A tryptophan in an arginine-rich loop stands out at the binding site of the target, a DUF488 domain-containing protein from Bacillota. A neighbouring helical stretch adds further basic side chains. The binder is a 64-residue miniprotein. All structures and effects described here come from computation, and none has been measured experimentally.

Target sequence: MSELLCKRIYEPKAENDGFRILADRLWPRGIRKENAGIDLWAKEIAPSPELRKWFGHDPERFQEFRARYLKELSGNQQAQTLSAMVNEKLQTSNVTLLYAAKDTAMNNAAVLKEWLESGYGKERQGQTARI

Starting binder sequence: QNYYYFTEEELMRRLYKALEIGHLDDLTYEYLAEFFLDKGYTQEEIFSMSDKEMINLYLRYIRQ

Predicted starting complex, target first:
């Protein structure tokens, strides 16, 4: 069964990573592009520079960061395009969201995964217009 | 400190410590990298800079 995963980009590439998406705006420190093994760099859907600077990886700010980033994603057309592509890839392979942050729980990739999974769950339930 | 919003004093302390020990910590690196992106540097230009080059270039910007 294909899975949507999160993984630090500094961990070794594994075969079961499947399609590898870098979810950060900044290129990861110390990794040469030829060695990165990244299939897609989704920098246009990373948190806005203002939101990222405000967050600063501060655990006390994570819940507000999460709420604001989910809102940014919902208003971002390129995030919708990414969601469609991820759903297609998940039919035939794992998809791994890569990130550089040291905190493996309180980071932008974890929020992006939540957002992608909520859209996937909604689509699978056959949610339709409601008026 | 665990977040990117350094006071000016804290940022300068981190920069001079990094010059002394020869290593720029990850949080301060990210601050400088984003500063240079906002100035129009490419990711490749930033990746190519050593820690010392990044620090010295930043110091030149704030001394103007």

Each design applies one or more swaps to the current lead, which is initially the starting binder. Swaps always refer to binder positions.

## Design 1: Y5Q, D26Q, D38K

The binder's loop residue Tyr5 grazes target Lys53, Trp54 and Arg61. In its second helix, Asp26 forms salt bridges with target Arg29 and Lys102, and Asp38 with Arg25 and Lys53. The variant's affinity is estimated to be lower than that of the current lead. Gln26 keeps only a hydrogen bond to Arg29, Lys38 finds no stable partner, and Gln5 brushes Arg61. Removing acids opposite a basic surface is a plausible cause.

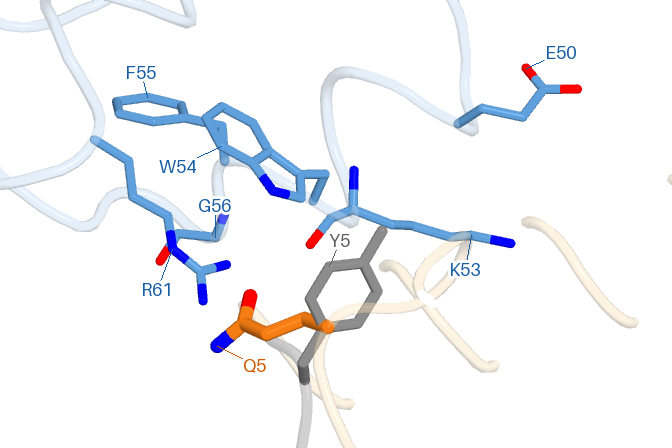
Y5Q near target Lys53, Trp54 and Arg61, with the old side chain in gray, the new one in orange and target residues in blue. These views use one predicted model apiece and draw its polar contacts as dashes; the text goes by what most predictions agree on, which may be fewer bonds.

## Design 2: Y5L, D26N, E30D

Tyr5 and Asp26 change again, along with second-helix Glu30, which lies against target Leu26, pairs with Arg52 and hydrogen-bonds to His57. These swaps sharply reduce predicted affinity. No reliable binding geometry emerges, so new contacts cannot be assigned. Asparagine lacks the charge of Asp26, and aspartate may be too short to stand in for Glu30.

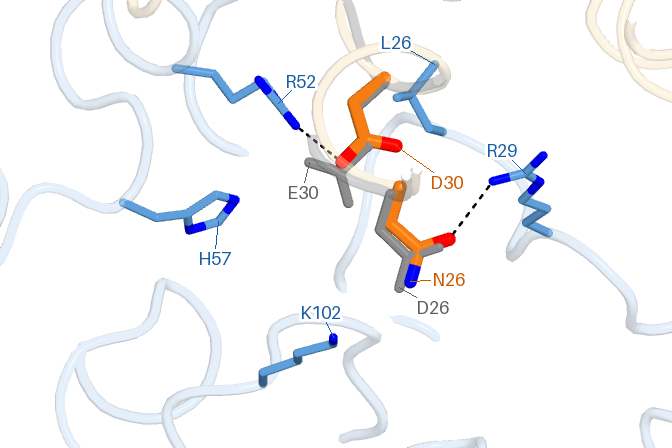
E30D and D26N with target Leu26, Arg29, Arg52, His57 and Lys102.

## Design 3: E34R, F47A

The binder's Glu34, in the second helix, pairs with target Arg52 and touches Leu26 and Lys53. Its Phe47, in the third helix, covers target Trp27, Gly30, Ile31 and Arg32. The likely effect of the swaps is that binding gets much weaker. The complex cannot be modelled with confidence. An arginine facing Arg52 could be repelled, although the effect of shrinking Phe47 cannot be separated from this.

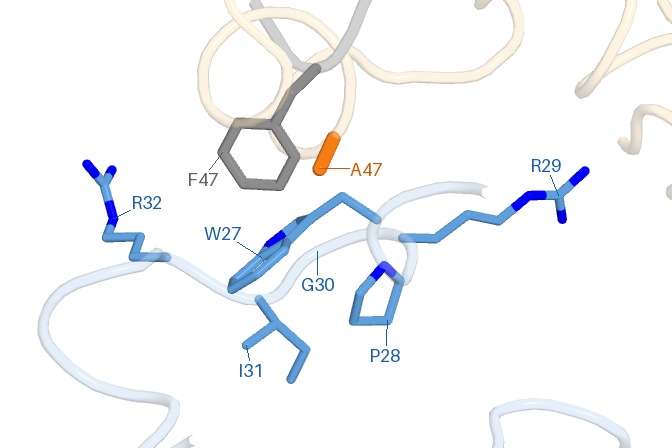
F47A beside the target segment from Trp27 to Arg32.

## Design 4: F6D, Y31D

Neither Phe6, in the binder's opening loop, nor Tyr31, in its second helix, touches the target consistently. Once both swaps are made, the modelled interaction is strengthened, and this design becomes the current lead. Asp31 forms a salt bridge with target Arg52 and rests against Lys53, while Asp6 makes no lasting contact. Binder Glu34 gains contact with target Pro49, and Asp38 loses its bridge to Lys53. Added negative charge may suit this patch, though removing either aromatic ring could matter as much.

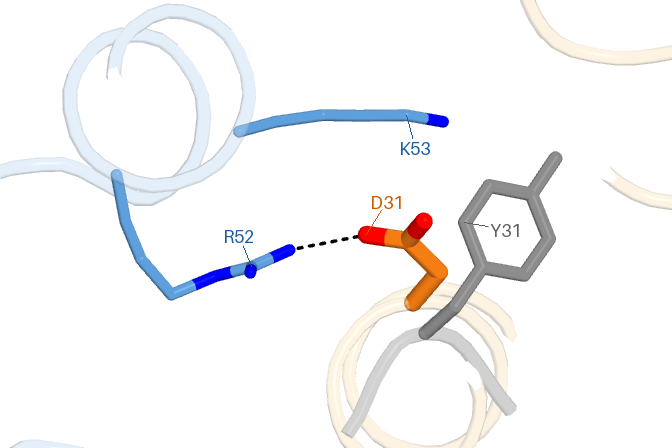
Y31D with target Arg52 and Lys53.

## Design 5: L27A, E34F, F47S

Binder Leu27, in the second helix, sits on target Gly56. Glu34 touches target Leu26 and Pro49 and pairs with Arg52, while Phe47 lies along the Trp27 loop. Per the model, these swaps probably enhance recognition of the target, and all are carried forward.

Ala27 still meets Gly56. Phe34 spreads over target Arg25, Leu26, Pro49 and Arg52, and Ser47 makes a backbone-to-backbone hydrogen bond with Gly30. Binder Asp26 trades its salt bridges for contact with target His57 and Lys102, including a hydrogen bond to the Lys102 backbone. The ring probably suits a patch formed by leucine, proline and the aliphatic stems of arginines, and the smaller residues may allow a closer approach. No single swap can be credited.

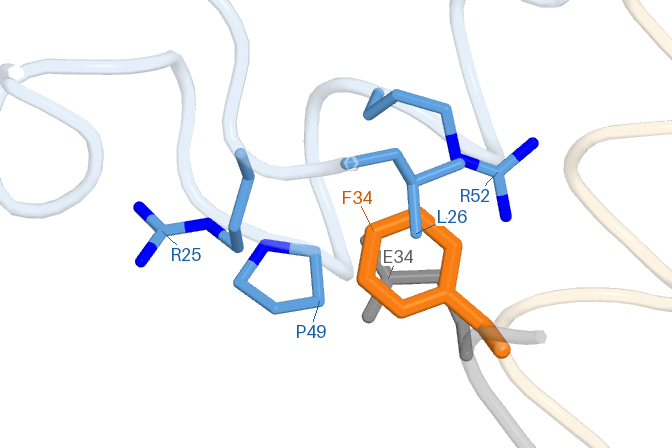
E34F among target Arg25, Leu26, Pro49 and Arg52.

## Design 6: S50D

Ser50, in the loop before the binder's fourth helix, only skims target Arg29. The S50D variant's affinity is estimated to be close to that of the current lead, which is retained. Asp50 is just as marginal a contact, so its charge apparently comes too little into play to help.

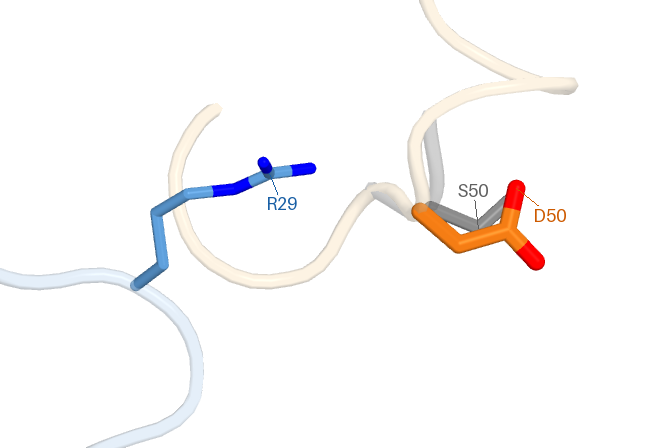
S50D near target Arg29.

## Design 7: Y29R

Tyr29, in the binder's second helix, rests against target Arg29. The Y29R swap greatly reduces predicted affinity. The new arginine still touches target Arg29 but brings a like charge close to it. Binder Asp26 loses its hold on His57 and the Lys102 backbone, and binder Met49 loses a backbone hydrogen bond to Arg29. Repulsion in place of favorable aromatic packing is the likely explanation.

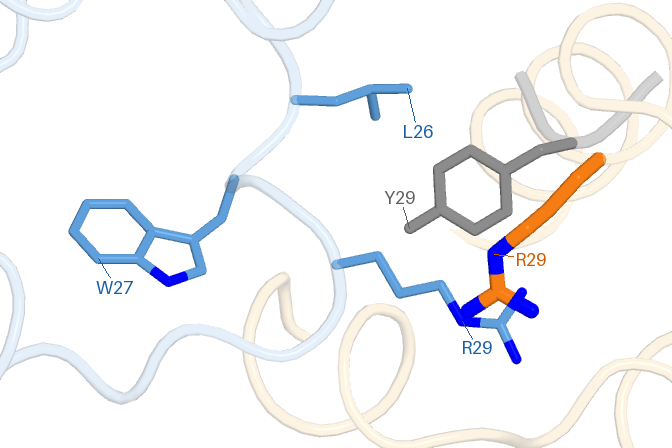
Y29R with target Leu26, Trp27 and Arg29.

## Design 8: Y29V, F34K

These swaps replace the binder rings that cover target Arg29 (Tyr29) and the patch around Leu26 and Pro49 (Phe34). The likely effect is that binding gets far weaker. No dependable pose is found. Valine offers much less surface than tyrosine, and lysine would put a positive charge among target arginines, so either could be responsible.

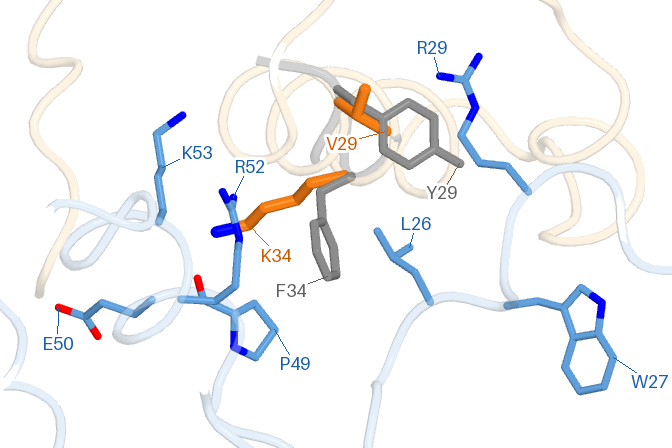
F34K and Y29V, overlaid on the current lead's pose, with target Leu26, Arg29, Pro49 and Arg52.

## Design 9: F34D, Q43F, S47V

Binder Phe34 covers the Leu26 patch, and Ser47 bonds to target Gly30. Gln43, in the third helix, hydrogen-bonds to the backbone of target Arg25 and Trp27 and lies against Trp27 and Trp41. Once the swaps are made, the modelled interaction is severely undermined. Asp34 pairs with Arg25 and Arg52 but leaves Leu26 and Pro49. Phe43 and Val47 both touch Trp27, yet the hydrogen bonds at these positions disappear. The new salt bridges seem unable to offset the losses.

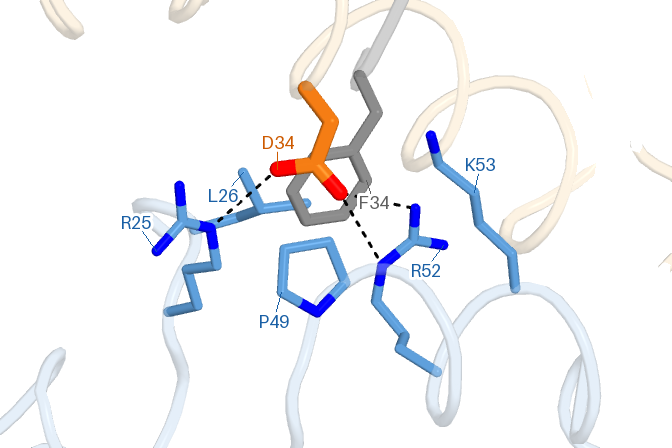
F34D with target Arg25, Leu26, Pro49, Arg52 and Lys53.

## Design 10: D6F, S47F

Both swaps restore starting residues. Binder Asp6 now grazes target Lys53, and Ser47 holds the Gly30 backbone. Per the model, the pair probably impairs recognition to a large degree. Phe6 has no stable contact, and Phe47 lies on target Trp27 and Ile31 without the Gly30 bond. The binder shifts, and its Asp26 leaves His57 and Lys102 for target Arg29. Bulk at position 47 may force this movement, though D6F could contribute.

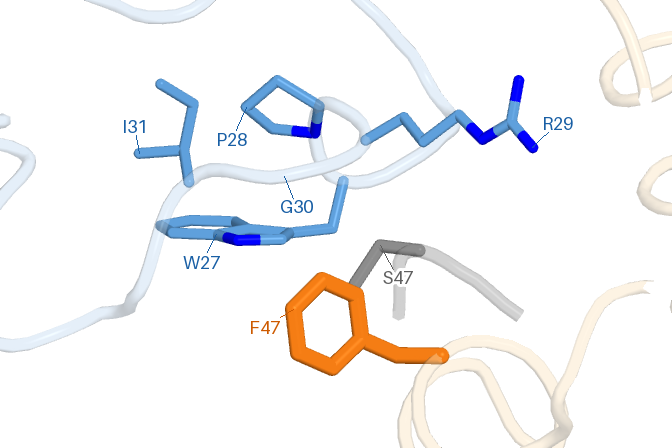
S47F beside the target segment from Trp27 to Ile31.

## Design 11: E30L, F34L, Q43F

Binder Glu30 links to target Arg52 and His57, Phe34 covers the Leu26 patch, and Gln43 bonds to the backbone of the Trp27 loop. The variant's affinity is estimated to be far below that of the current lead. Its placement on the target is uncertain. The new side chains at 30 and 43 cannot form hydrogen bonds, which suggests that hydrophobic surface alone is insufficient here.

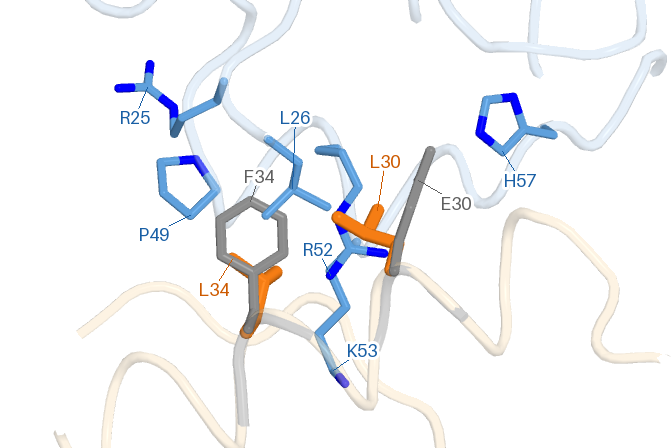
E30L and F34L, overlaid on the current lead's pose, with target Arg25, Leu26, Arg52 and His57.

## Design 12: S47Y

Binder Ser47, with its backbone bond to target Gly30, changes alone. The S47Y swap markedly reduces predicted affinity. Tyr47 lies on target Trp27 and Ile31 and hydrogen-bonds to the Ile31 backbone, but the Gly30 bond is gone. The binder shifts, returning Asp26 to its earlier salt bridges at the expense of His57 and the Lys102 backbone. A large ring here appears incompatible with the way the current lead sits.

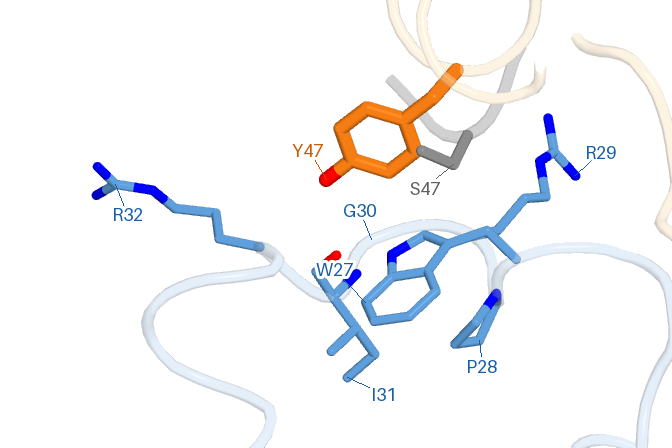
S47Y with target Trp27, Gly30, Ile31 and Arg32.

## Design 13: D31Q, M49W

Binder Asp31 pairs with target Arg52 and Lys53, and the loop residue Met49 makes a backbone hydrogen bond to target Arg29. The likely effect of the swaps is that binding gets neither stronger nor weaker, and they are not kept. Gln31 merely brushes Lys53, and Trp49 has no persistent contact. Binder Asp26 swaps its other contacts for a salt bridge to Lys102, and Phe34 reaches Lys53. The old interactions at 31 and 49 seem dispensable or readily compensated.

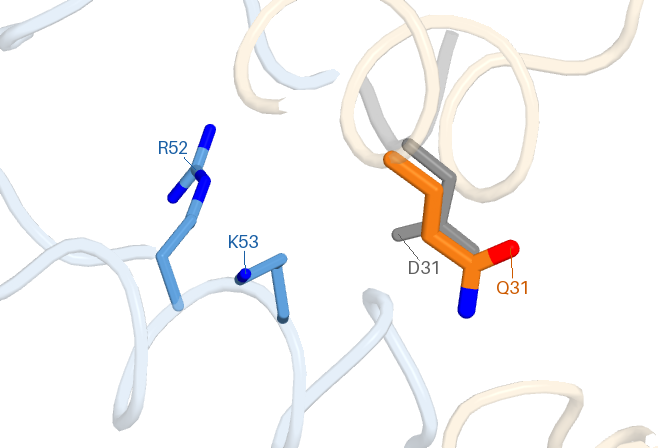
D31Q with target Arg52 and Lys53.

## Design 14: E30Y, F34Y

Binder Glu30 engages target Leu26, Arg52 and His57, with Phe34 one helical turn away on the Leu26 patch. Once both become tyrosine, the modelled interaction is badly undermined. Tyr34 keeps the partners of Phe34. Tyr30 still touches Leu26 and bonds to the target Arg29 backbone, but it abandons Arg52 and His57, and the binder shifts. The contacts point toward position 30, without clearing the added hydroxyl at 34.

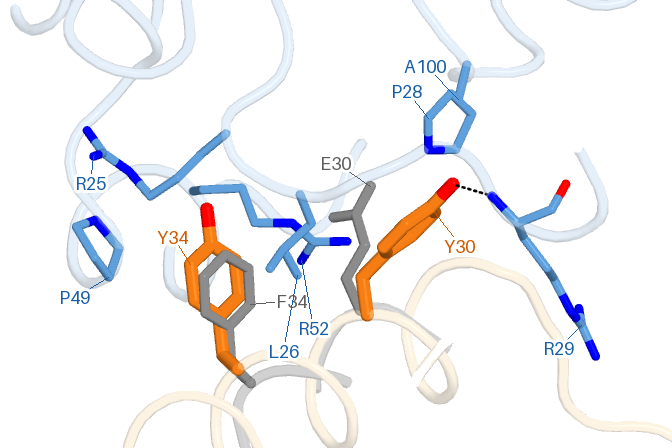
E30Y and F34Y with target Arg25, Leu26, Arg29, Pro49 and Arg52.

## Design 15: F34H, S47E, M49F

Binder Phe34 covers the Leu26 patch, while Ser47 and Met49 make backbone bonds to target Gly30 and Arg29, respectively. Per the model, these swaps probably impair recognition severely. His34 touches Leu26 and hydrogen-bonds to Arg52 but misses Arg25 and Pro49. Glu47 rests on Trp27, Phe49 makes no stable contact, and the binder moves. Reduced coverage of the patch and a loosened grip on the loop may both contribute.

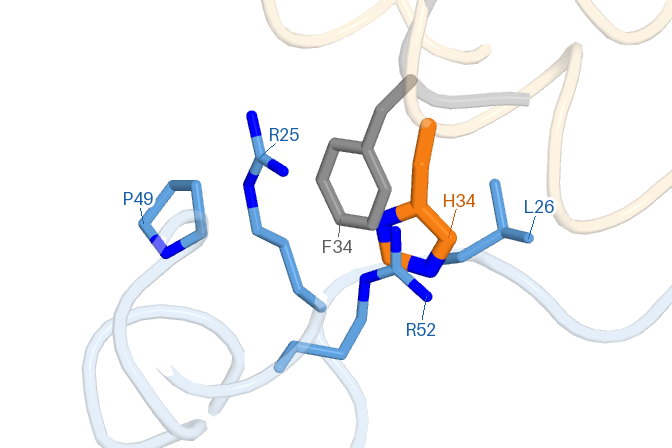
F34H with target Arg25, Leu26, Pro49 and Arg52.

## Design 16: Y4F

Tyr4, in the binder's opening loop, lies against target Glu50 in the current lead. The Y4F variant's affinity is estimated to be about the same, so the lead stands. Phe4 has no consistent contact, suggesting that the ring contributes little in this arrangement.

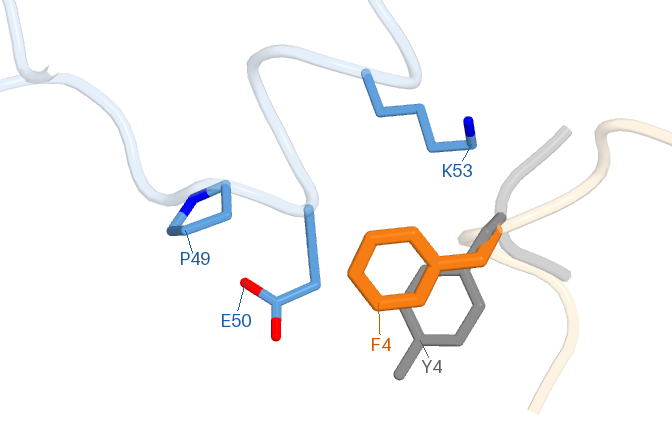
Y4F near target Pro49, Glu50 and Lys53.

## Design 17: D26E, D31L

Binder Asp26 touches target His57 and Lys102 and bonds to the Lys102 backbone, while Asp31 pairs with Arg52 and Lys53. The swaps enhance predicted affinity, making this design the current lead. Glu26 keeps the same contacts, whereas Leu31 only grazes Lys53, and binder Glu30 loses its packing against Arg52. Binder Tyr3 now hydrogen-bonds to target Glu50 and Lys53. The gain may come from this repositioned loop or from glutamate's longer reach, but neither swap is isolated.

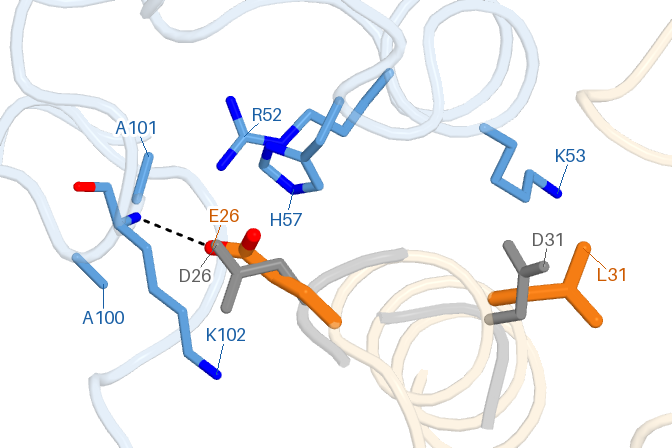
D26E and D31L with target Arg52, Lys53, His57 and Lys102.

## Design 18: Y4F

In the new lead, binder Tyr4 sits on target Gly56 and makes a backbone-to-backbone hydrogen bond with Lys53. The likely effect of Y4F here is that binding gets stronger, and the swap is kept. Phe4 preserves these contacts, and binder Glu30 regains its packing against Arg52. The contacts do not clearly explain the gain. The contrast with design 16 suggests that the swap's value depends on where the loop lies.

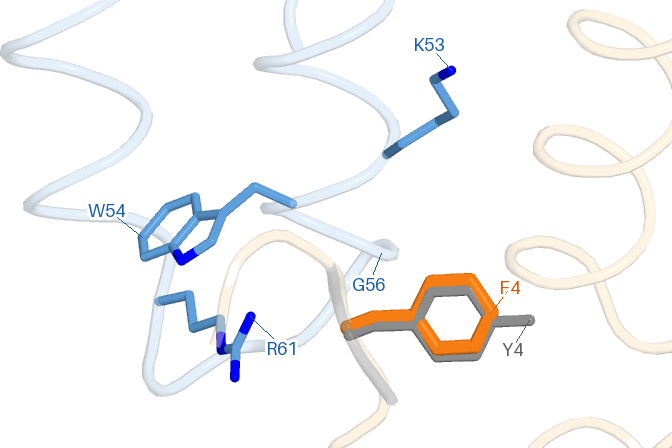
Y4F with target Lys53, Trp54, Gly56 and Arg61.

## The resulting binder

Design 18 is the best overall, carrying Y4F, F6D, D26E, L27A, Y31L, E34F and F47S relative to the start. It is predicted to bind far better than the starting binder, with a confidently modelled interface.

Final binder sequence: QNYFYDTEEELMRRLYKALEIGHLDEATYELLAFFFLDKGYTQEEISSMSDKEMINLYLRYIRQ

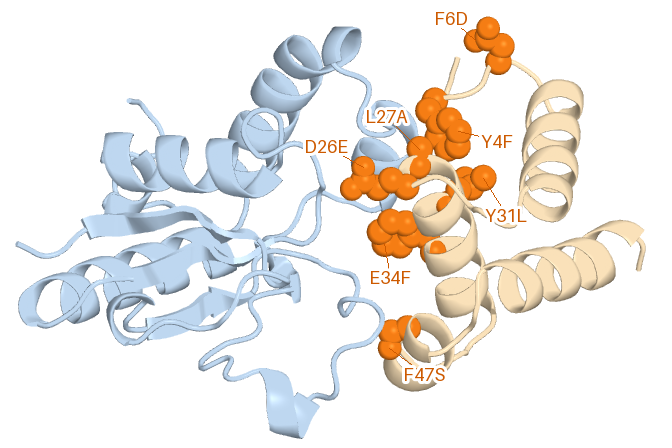
The final complex, with the target in pale blue, the binder in pale orange and side chains that differ from the start as orange spheres.

## What the target wants

The predictions favor a binder whose second helix combines acids with aromatic packing. Glu26 reaches target His57 and Lys102, and Glu30 links Arg52 and His57. Tyr29 covers target Arg29, while Phe34, supported by Ala33 and Leu37, covers the patch around target Leu26. Position 31 needs no charge.

Along the target's Trp27 loop, the models favor Gln43 for backbone hydrogen bonds and a small serine at 47, with binder Asp51 pairing with Arg29. On the other flank, binder Tyr3 and Phe4 engage target Glu50, Lys53 and Gly56. The support for positions 26, 30, 34 and 43 comes only from combined swaps.

The clearest things to avoid are arginine at 29 and a large ring at 47. Designs that place a positive charge at 34 or 38, remove the acid at 26, or replace Glu30 or Gln43 also fare worse in the models. Although the site is basic, extra salt bridges do not reliably improve predicted binding, and they appear a poor trade for close packing and backbone hydrogen bonds.